The target is a PepSY domain-containing protein with the sequence: MKVTKKDILSIKAGSSKVMQLDSYKDCVNARSYAYQLAFTDPRENVERYSISIDKDKNQITIEAIKK

The starting antibody Fv, numbered sequentially along its heavy chain (HC) and light chain (LC), is: VH: QVQLVESGGGVVQPGRSLRLSCAASGFTFSSAIMHWVRQAPGKGLEWVAVINGPKGSTYSVDSVKGRFTISRDNSKNTLFLQMNSLRAEDTAVYYCAKDINPPGLFGVMDVWGQGTTVTVSS VL: QSVLTQPPSVSAAPGQKVTISCSGSSSNIEDMNISWYQQLPGTAPKLLIYDTDKRPSGIPDRFSGSKSGTSTTLGITGLQTGDEADYYCGTLMNPKNFMVFGGGTKLTVL

Backbone model:
């Protein structure tokens, strides 16, 4: 499973999204993509993304932190 | 062929200003993420600033925040670094660099200019 | 102090193999996409390795990258005198798209 631009940009400000991915490398790539999108596609009500990875489950949590 | 050429370096006194330019060719400049990276004599690489292509969003390292401004003129394929209130510790070779920029690879610099030298001394 | 730690120098003879490490905390380096840059004396840096182990076009396969635990490693086989350079690892740092480089490693080919 690959994380899309829409998967990240659709996360409501103040909310988080948990995604089950196929590998740990996919989680690392999704995190890097979230950082990229914070820079290239900034959102009015989002200050930053807070990201955590559960390596054992190949699971990423992306939180859109409110301004 | 992708090419970046810096200019505008020189010797200046502390407190003065310089404007660096980076002429770009061989790629779509207006969509590229661009960086400035500096290297003090005998020291390692230090990232300075980044600018987004279409929207012009920027970030810079804390040590230059408020003093340096990265900007671009997409009609002239030119990247700039305005350096105000220069200090001796800003003495370095300044490189412009192009981000490789596929999804998930932000922060990888695939093409570098040859650099321009800034010396800040009394 | 750099978040990414590299040995200050390494050396080996022509034809031999050398490795250069880039280390951070377990959560930082293990979770990061590491790039490697070569800086020949008096020249600009050149991208050697990106995404931990990928080579851009034109980089020979005797340059390799790998990751083990908290450490990322640049490997160079078949050393040539022309490989004498400074080598830097680099990565994007969260949360503000902050870029960081390691302190650099001087490779001497003797």
């Amino acid at each position: 499973m690959k994380v899309t631009k829409k998967d990240i940009l659709s996360i409501k400000a103040g909310s988080s999204k948990v995604m089950q991915l196929d590998s740990y490398k996919d989680c690392v790539n999704a995190r890097s993509y979230a950082y990229q999108l914070a820079f290239t596609d900034p959102r009015e009500n989002v200050e930053r993304y807070s990201i955590s990875i559960d390596k054992d489950k190949n699971q990423i949590t992306i939180e859109a932190i409110k301004k | 062929q992708v090419q970046l050429v810096e200019s505008g370096g020189g010797v200046v006194q502390p407190g003065r200003s310089l404007r660096l330019s980076c002429a770009a060719s061989g790629f779509t400049f207006s969509s590229a993420i661009m960086h400035w990276v500096r290297q003090a004599p005998g020291k390692g690489l230090e990232w300075v600033a980044v600018i987004n292509g279409p929207k012009g969003s920027t970030y810079s390292v804390d040590s230059v925040k408020g003093r340096f401004t990265i900007s671009r003129d997409n009609s002239k394929n030119t990247l700039f670094l305005q350096m105000n209130s220069l200090r001796a510790e800003d003495t370095a070779v300044y490189y412009c660099a192009k981000d490789i920029n596929p999804p998930g690879l932000f922060g990888v610099m695939d093409v570098w200019g040859q650099g321009t030298t800034v010396t800040v001394s009394s | 102090q750099s978040v990414l730690t590299q040995p200050p120098s390494v050396s080996a003879a022509p034809g031999q193999k050398v490795t250069i490490s880039c280390s951070g905390s377990s959560s930082n380096i293990e979770d990061m996409n590491i790039s490697w840059y070569q800086q020949l004396p008096g020249t600009a840096p050149k991208l050697l390795i990106y995404d931990t182990d990928k080579r851009p076009s034109g980089i020979p396969d005797r340059f390799s990258g790998s990751k083990s635990g908290t450490s990322t490693t640049l490997g160079i086989t078949g050393l040539q005198t022309g490989d004498e350079a400074d080598y830097y690892c680099g990565t994007l740092m969260n949360p503000k798209n902050f870029m960081v480089f390691g302190g650099g490693t001087k490779l001497t080919v003797l």

All structures and binding effects described here are computed predictions, not measurements.

Round 1 introduces HC N101L + HC G104S + LC D51N, and owing to these swaps the modelled complex weakens. Beforehand, HC N101 and the backbone of HC G104, both in CDR-H3, hydrogen-bond to target Q36, while LC D51 in CDR-L2 forms a salt bridge with target K25. Disturbing these polar links may be the cost, but the variant cannot be placed reliably and no swap can be singled out. The starting sequence remains the working design.

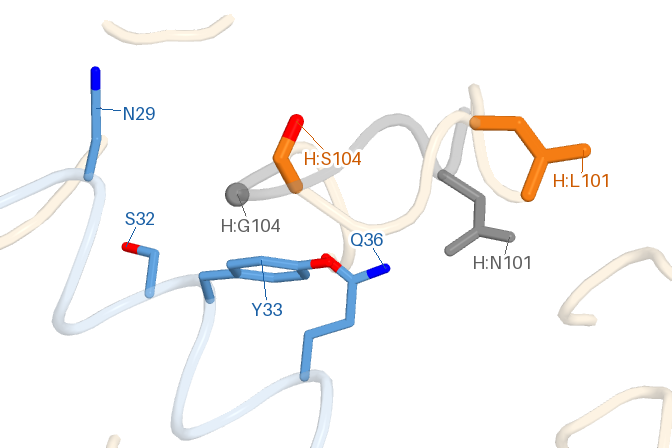
HC G104S and HC N101L are overlaid on the earlier pose, with old side chains gray, new ones orange, and target N29, S32, Y33 and Q36 blue. Only one of the repeated predictions is pictured each time, with dashes for its possible hydrogen bonds; the text counts only contacts that most of the models share.

In the presence of HC I33L, in round 2, predicted binding appears unaffected. Isoleucine at this CDR-H1 position rests against target F39. Leucine keeps that hydrophobic contact and reaches target T40, whose backbone also gains a hydrogen bond from HC N52. The added contacts bring no net benefit, so isoleucine stays.

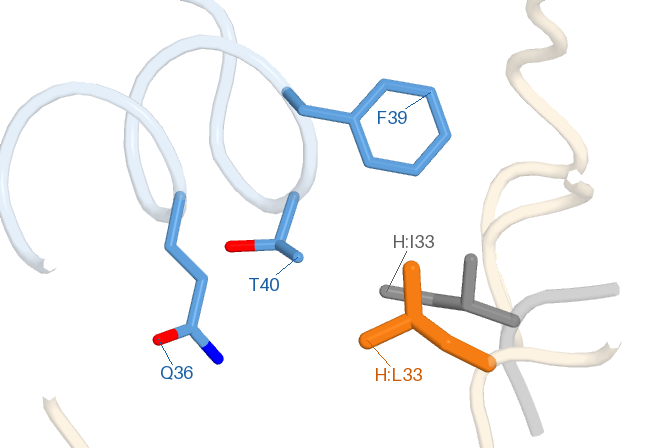
HC I33L is shown beside target Q36, F39 and T40.

The round 3 variant, HC Y59N + LC N33T + LC N97M, is predicted to bind as well as the working design. In CDR-H2, HC Y59N gives up packing against target F39. In CDR-L3, methionine settles against target Y35, which LC N97 only brushed, while LC position 33 stays marginal. A loss and a gain in packing may cancel, and none of the swaps is kept.

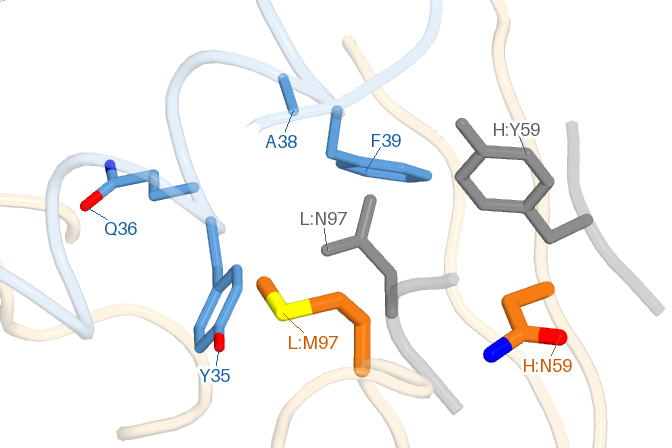
LC N97M and HC Y59N appear with target Y35, Q36, A38 and F39.

Round 4 tests HC V50L, which seems to hurt predicted binding. This CDR-H2 valine lies against target F39. Leucine is also hydrophobic but longer, so it may crowd the ring, although the variant yields no dependable structure to confirm this. Valine is retained.

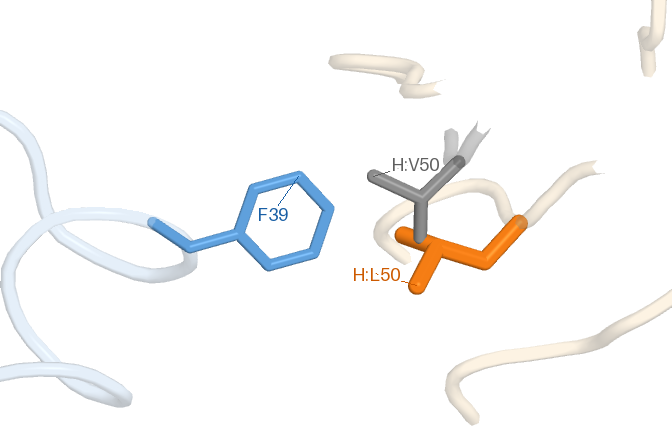
HC V50L is shown next to target F39.

With HC P102L, in round 5, the binder is predicted to grip the target far better. Proline at this CDR-H3 position only grazes target Q36, whereas leucine hydrogen-bonds to it through the backbone. Replacing proline frees a backbone NH and relaxes the loop's geometry, which may matter more than the new side chain itself. The swap enters the working design.

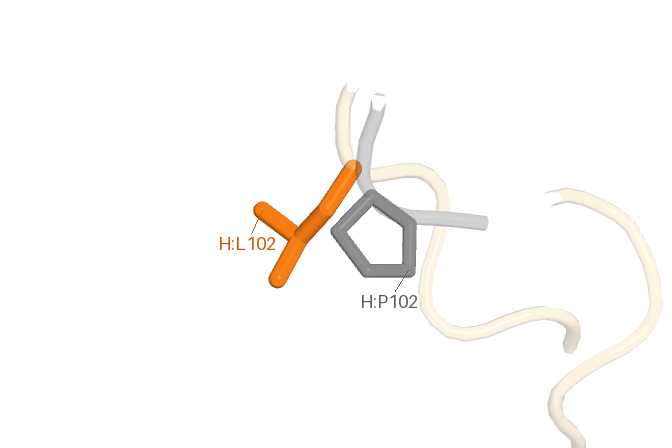
HC P102L is shown with no target residue near enough to draw.

In round 6, the HC I33A variant's computed affinity increases greatly. Alanine loses isoleucine's packing against target F39 and makes no lasting contact of its own. Elsewhere, HC S57 bonds to the backbone of target F39, HC F106 reaches target T40, and the LC N28 backbone replaces that of LC D31 in bonding to target R31. HC N52 leaves target F39. Since leucine changed little, the smaller residue may let its neighbours settle differently in this setting. Alanine is carried forward.

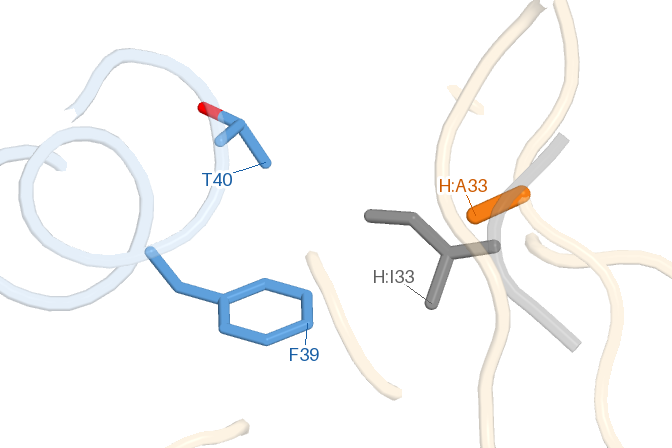
HC I33A appears alongside target F39 and T40.

Round 7 combines LC N28Q + LC L92E + LC F98W, and as a result the predicted complex weakens. In CDR-L1, glutamine loses the hydrogen bonds that LC N28 makes to target R31 and Y35. In CDR-L3, LC position 92 still only skims target S32, and tryptophan keeps phenylalanine's contact with target F39. HC S57 and HC Y59 lose interactions with that residue, though other contacts form. The lost bonds may contribute, but the swaps' effects cannot be separated, and all are dropped.

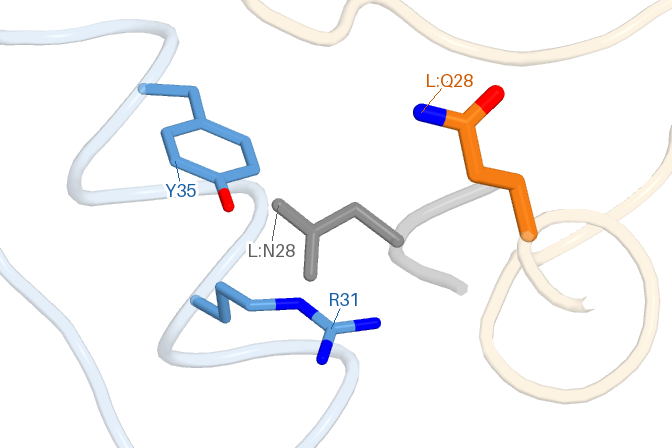
LC N28Q is shown with target R31 and Y35.

In the presence of HC Y59V, in round 8, modelled binding appears diminished. Valine still meets target F39 but offers less surface than tyrosine, and light-chain contacts with target Y24 and Q36 lapse. Because asparagine was tolerated here alongside other swaps in round 3, the ring's value may depend on its surroundings. Tyrosine stays.

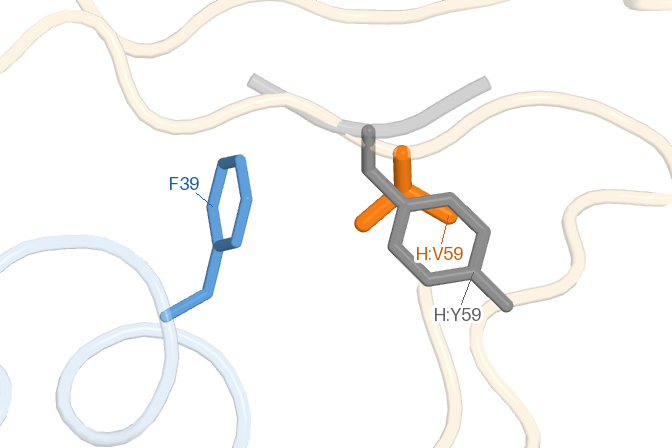
HC Y59V is drawn beside target F39.

Variant HC L105V, in round 9, behaves as a severely compromised binder in the prediction. Both residues make only glancing contact with target Q36, so local contacts do not explain the drop. Valine branches close to the backbone and might reshape CDR-H3, which would fit the loss of light-chain contacts with target Y24, R31 and Y35. Leucine is kept.

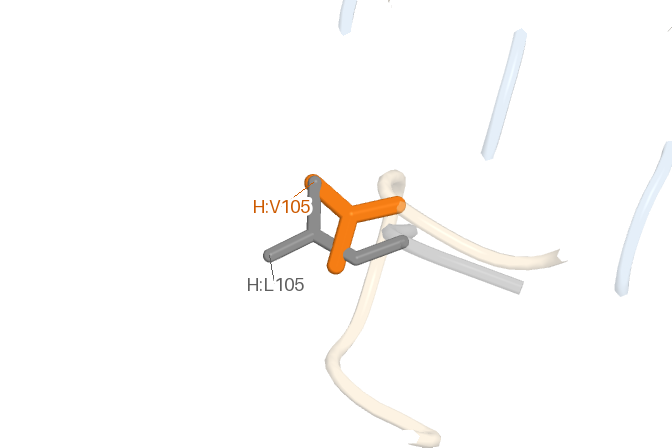
HC L105V is shown with no target residue within drawing range.

Round 10 tries LC D31Y, which seems to hurt predicted binding badly. This CDR-L1 aspartate both hydrogen-bonds to target Y24 and rests against it. Tyrosine keeps the packing, extends to target V28 and bonds to target K55, but the bond to target Y24 disappears, as does that between LC N28 and target R31. A small acid probably suits this spot near an arginine better than a bulky ring does, and aspartate remains.

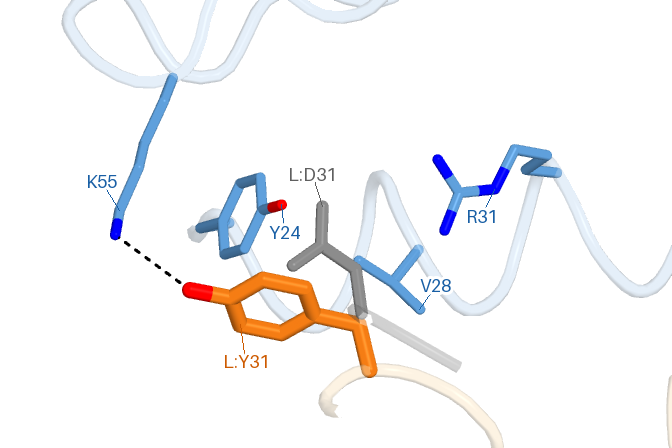
LC D31Y appears among target Y24, V28, R31 and K55.

With HC F106M, in round 11, the modelled grip is about the same. Methionine covers target Q36, F39 and T40 as phenylalanine does, and adds a backbone hydrogen bond to target Q36, while HC Y59 slips off target F39. A flexible hydrophobic chain can apparently stand in for the ring at this CDR-H3 position. The working design is unchanged.

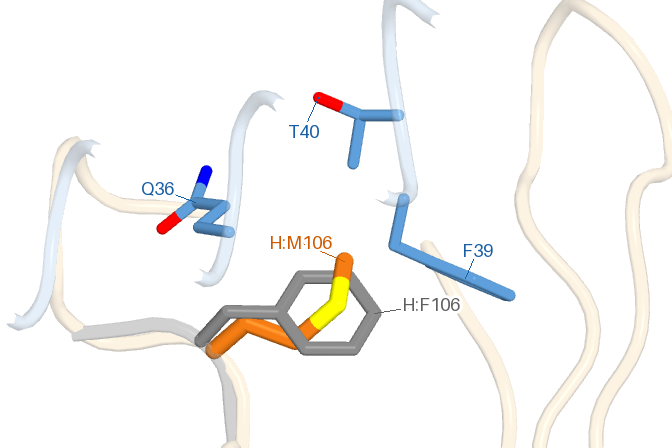
HC F106M is shown against target Q36, F39 and T40.

In round 12, the LC K54H variant's predicted affinity is maintained. The CDR-L2 lysine puts a positive charge near target K25, whereas the mostly neutral histidine just brushes that residue. Relieving the repulsion gains nothing evident, perhaps because nearby acidic residues already offset it. The swap is set aside.

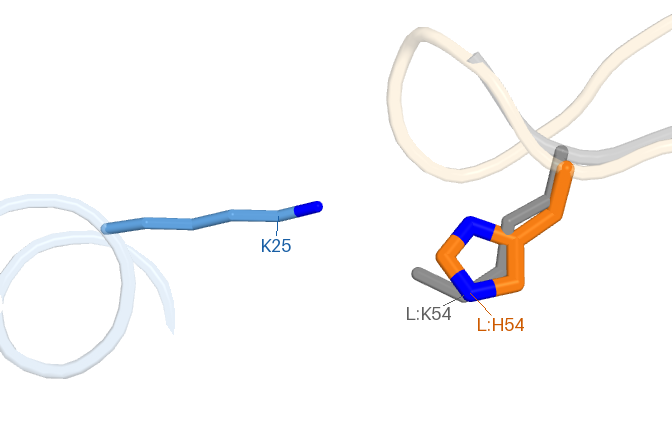
LC K54H is drawn near target K25.

Round 13 makes the swap LC N33D, and the modelled complex holds as before. This CDR-L1 position trades a hydrogen bond to target N29 for a salt bridge with target K25, which also pairs with LC D51. One polar arrangement seems about as good as the other, so asparagine stays.

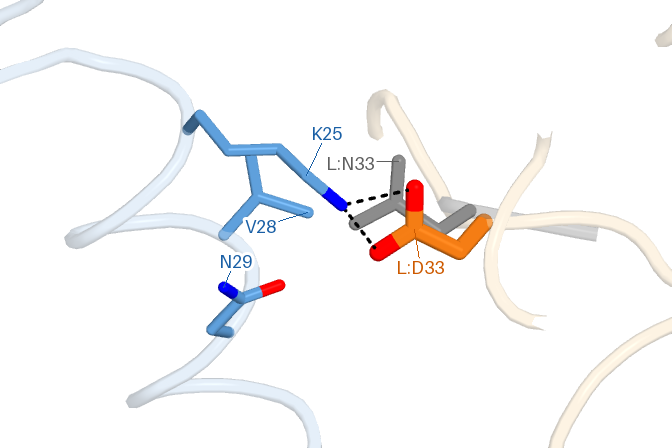
LC N33D appears with target K25, V28 and N29.

In the presence of HC A33I + HC F106M + LC L92V, in round 14, predicted binding appears enhanced. The restored isoleucine lightly touches target T40, methionine again adds a backbone bond to target Q36, and valine, like leucine, only skims target S32. LC D51 gains a salt bridge and a backbone bond with target K25, and HC N52 replaces HC Y59 against target F39, while some light-chain contacts lapse.

Methionine alone was neutral and alanine earlier outperformed isoleucine, but LC L92V is untested alone, so the gain can be assigned only to the combination. All three swaps join the working design.

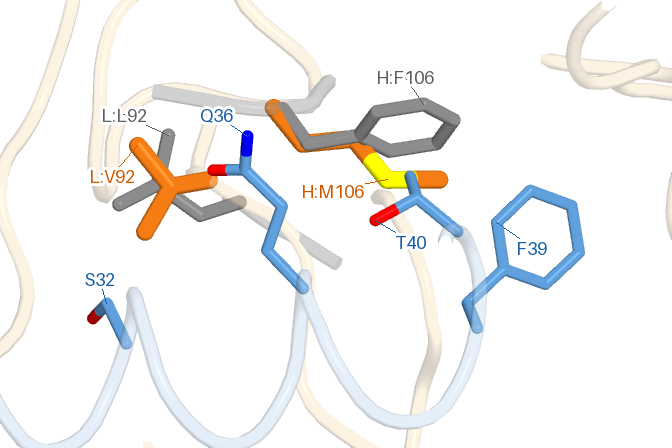
HC F106M and LC L92V are shown with target S32, Q36, F39 and T40.

Variant HC T58M, in round 15, behaves in the prediction as the working design's equal. Either residue at this CDR-H2 position sits at the fringe of target F39, so the longer chain seems to find nothing more to cover, and HC N52 loses its packing there. Threonine is retained.

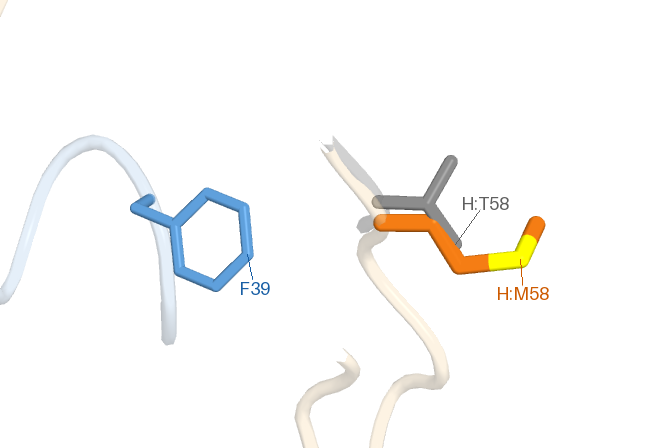
HC T58M is drawn next to target F39.

The best design overall comes from round 14. It differs from the start by HC P102L + HC F106M + LC L92V and is predicted to bind far better.

Its sequence is: VH: QVQLVESGGGVVQPGRSLRLSCAASGFTFSSAIMHWVRQAPGKGLEWVAVINGPKGSTYSVDSVKGRFTISRDNSKNTLFLQMNSLRAEDTAVYYCAKDINLPGLMGVMDVWGQGTTVTVSS VL: QSVLTQPPSVSAAPGQKVTISCSGSSSNIEDMNISWYQQLPGTAPKLLIYDTDKRPSGIPDRFSGSKSGTSTTLGITGLQTGDEADYYCGTVMNPKNFMVFGGGTKLTVL

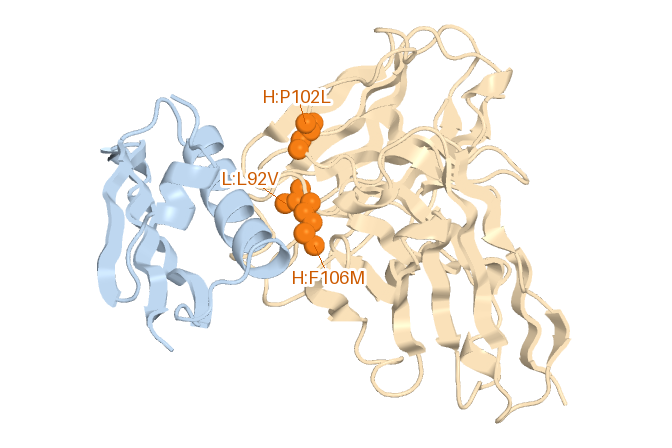
The whole final complex is shown with the target pale blue, the binder pale orange and the side chains that differ from the start as orange spheres.

The predictions favor a binder that surrounds target F39 snugly and offers backbone hydrogen bonds to target Q36. HC V50, N52, S57 and M106, with LC M93 and F98, enclose the ring, while the backbone of HC G104, L105 and M106 engages the glutamine. Leucine is preferred to proline at HC 102, and either methionine or phenylalanine serves at HC 106. The best size at HC 33 appears to depend on the other residues present. Further nonpolar packing comes from HC P103 on target Y33 and from LC M93 and P95 on target Y35.

On the polar side, the predictions favor small acids: LC D31 beside target Y24 and R31, and LC D51 and D53 beside target K25, where more negative charge adds no clear benefit. They disfavor tyrosine at LC 31, leucine at HC 50, and valine at HC 59 or HC 105, the last showing that a residue with little direct contact can still matter greatly.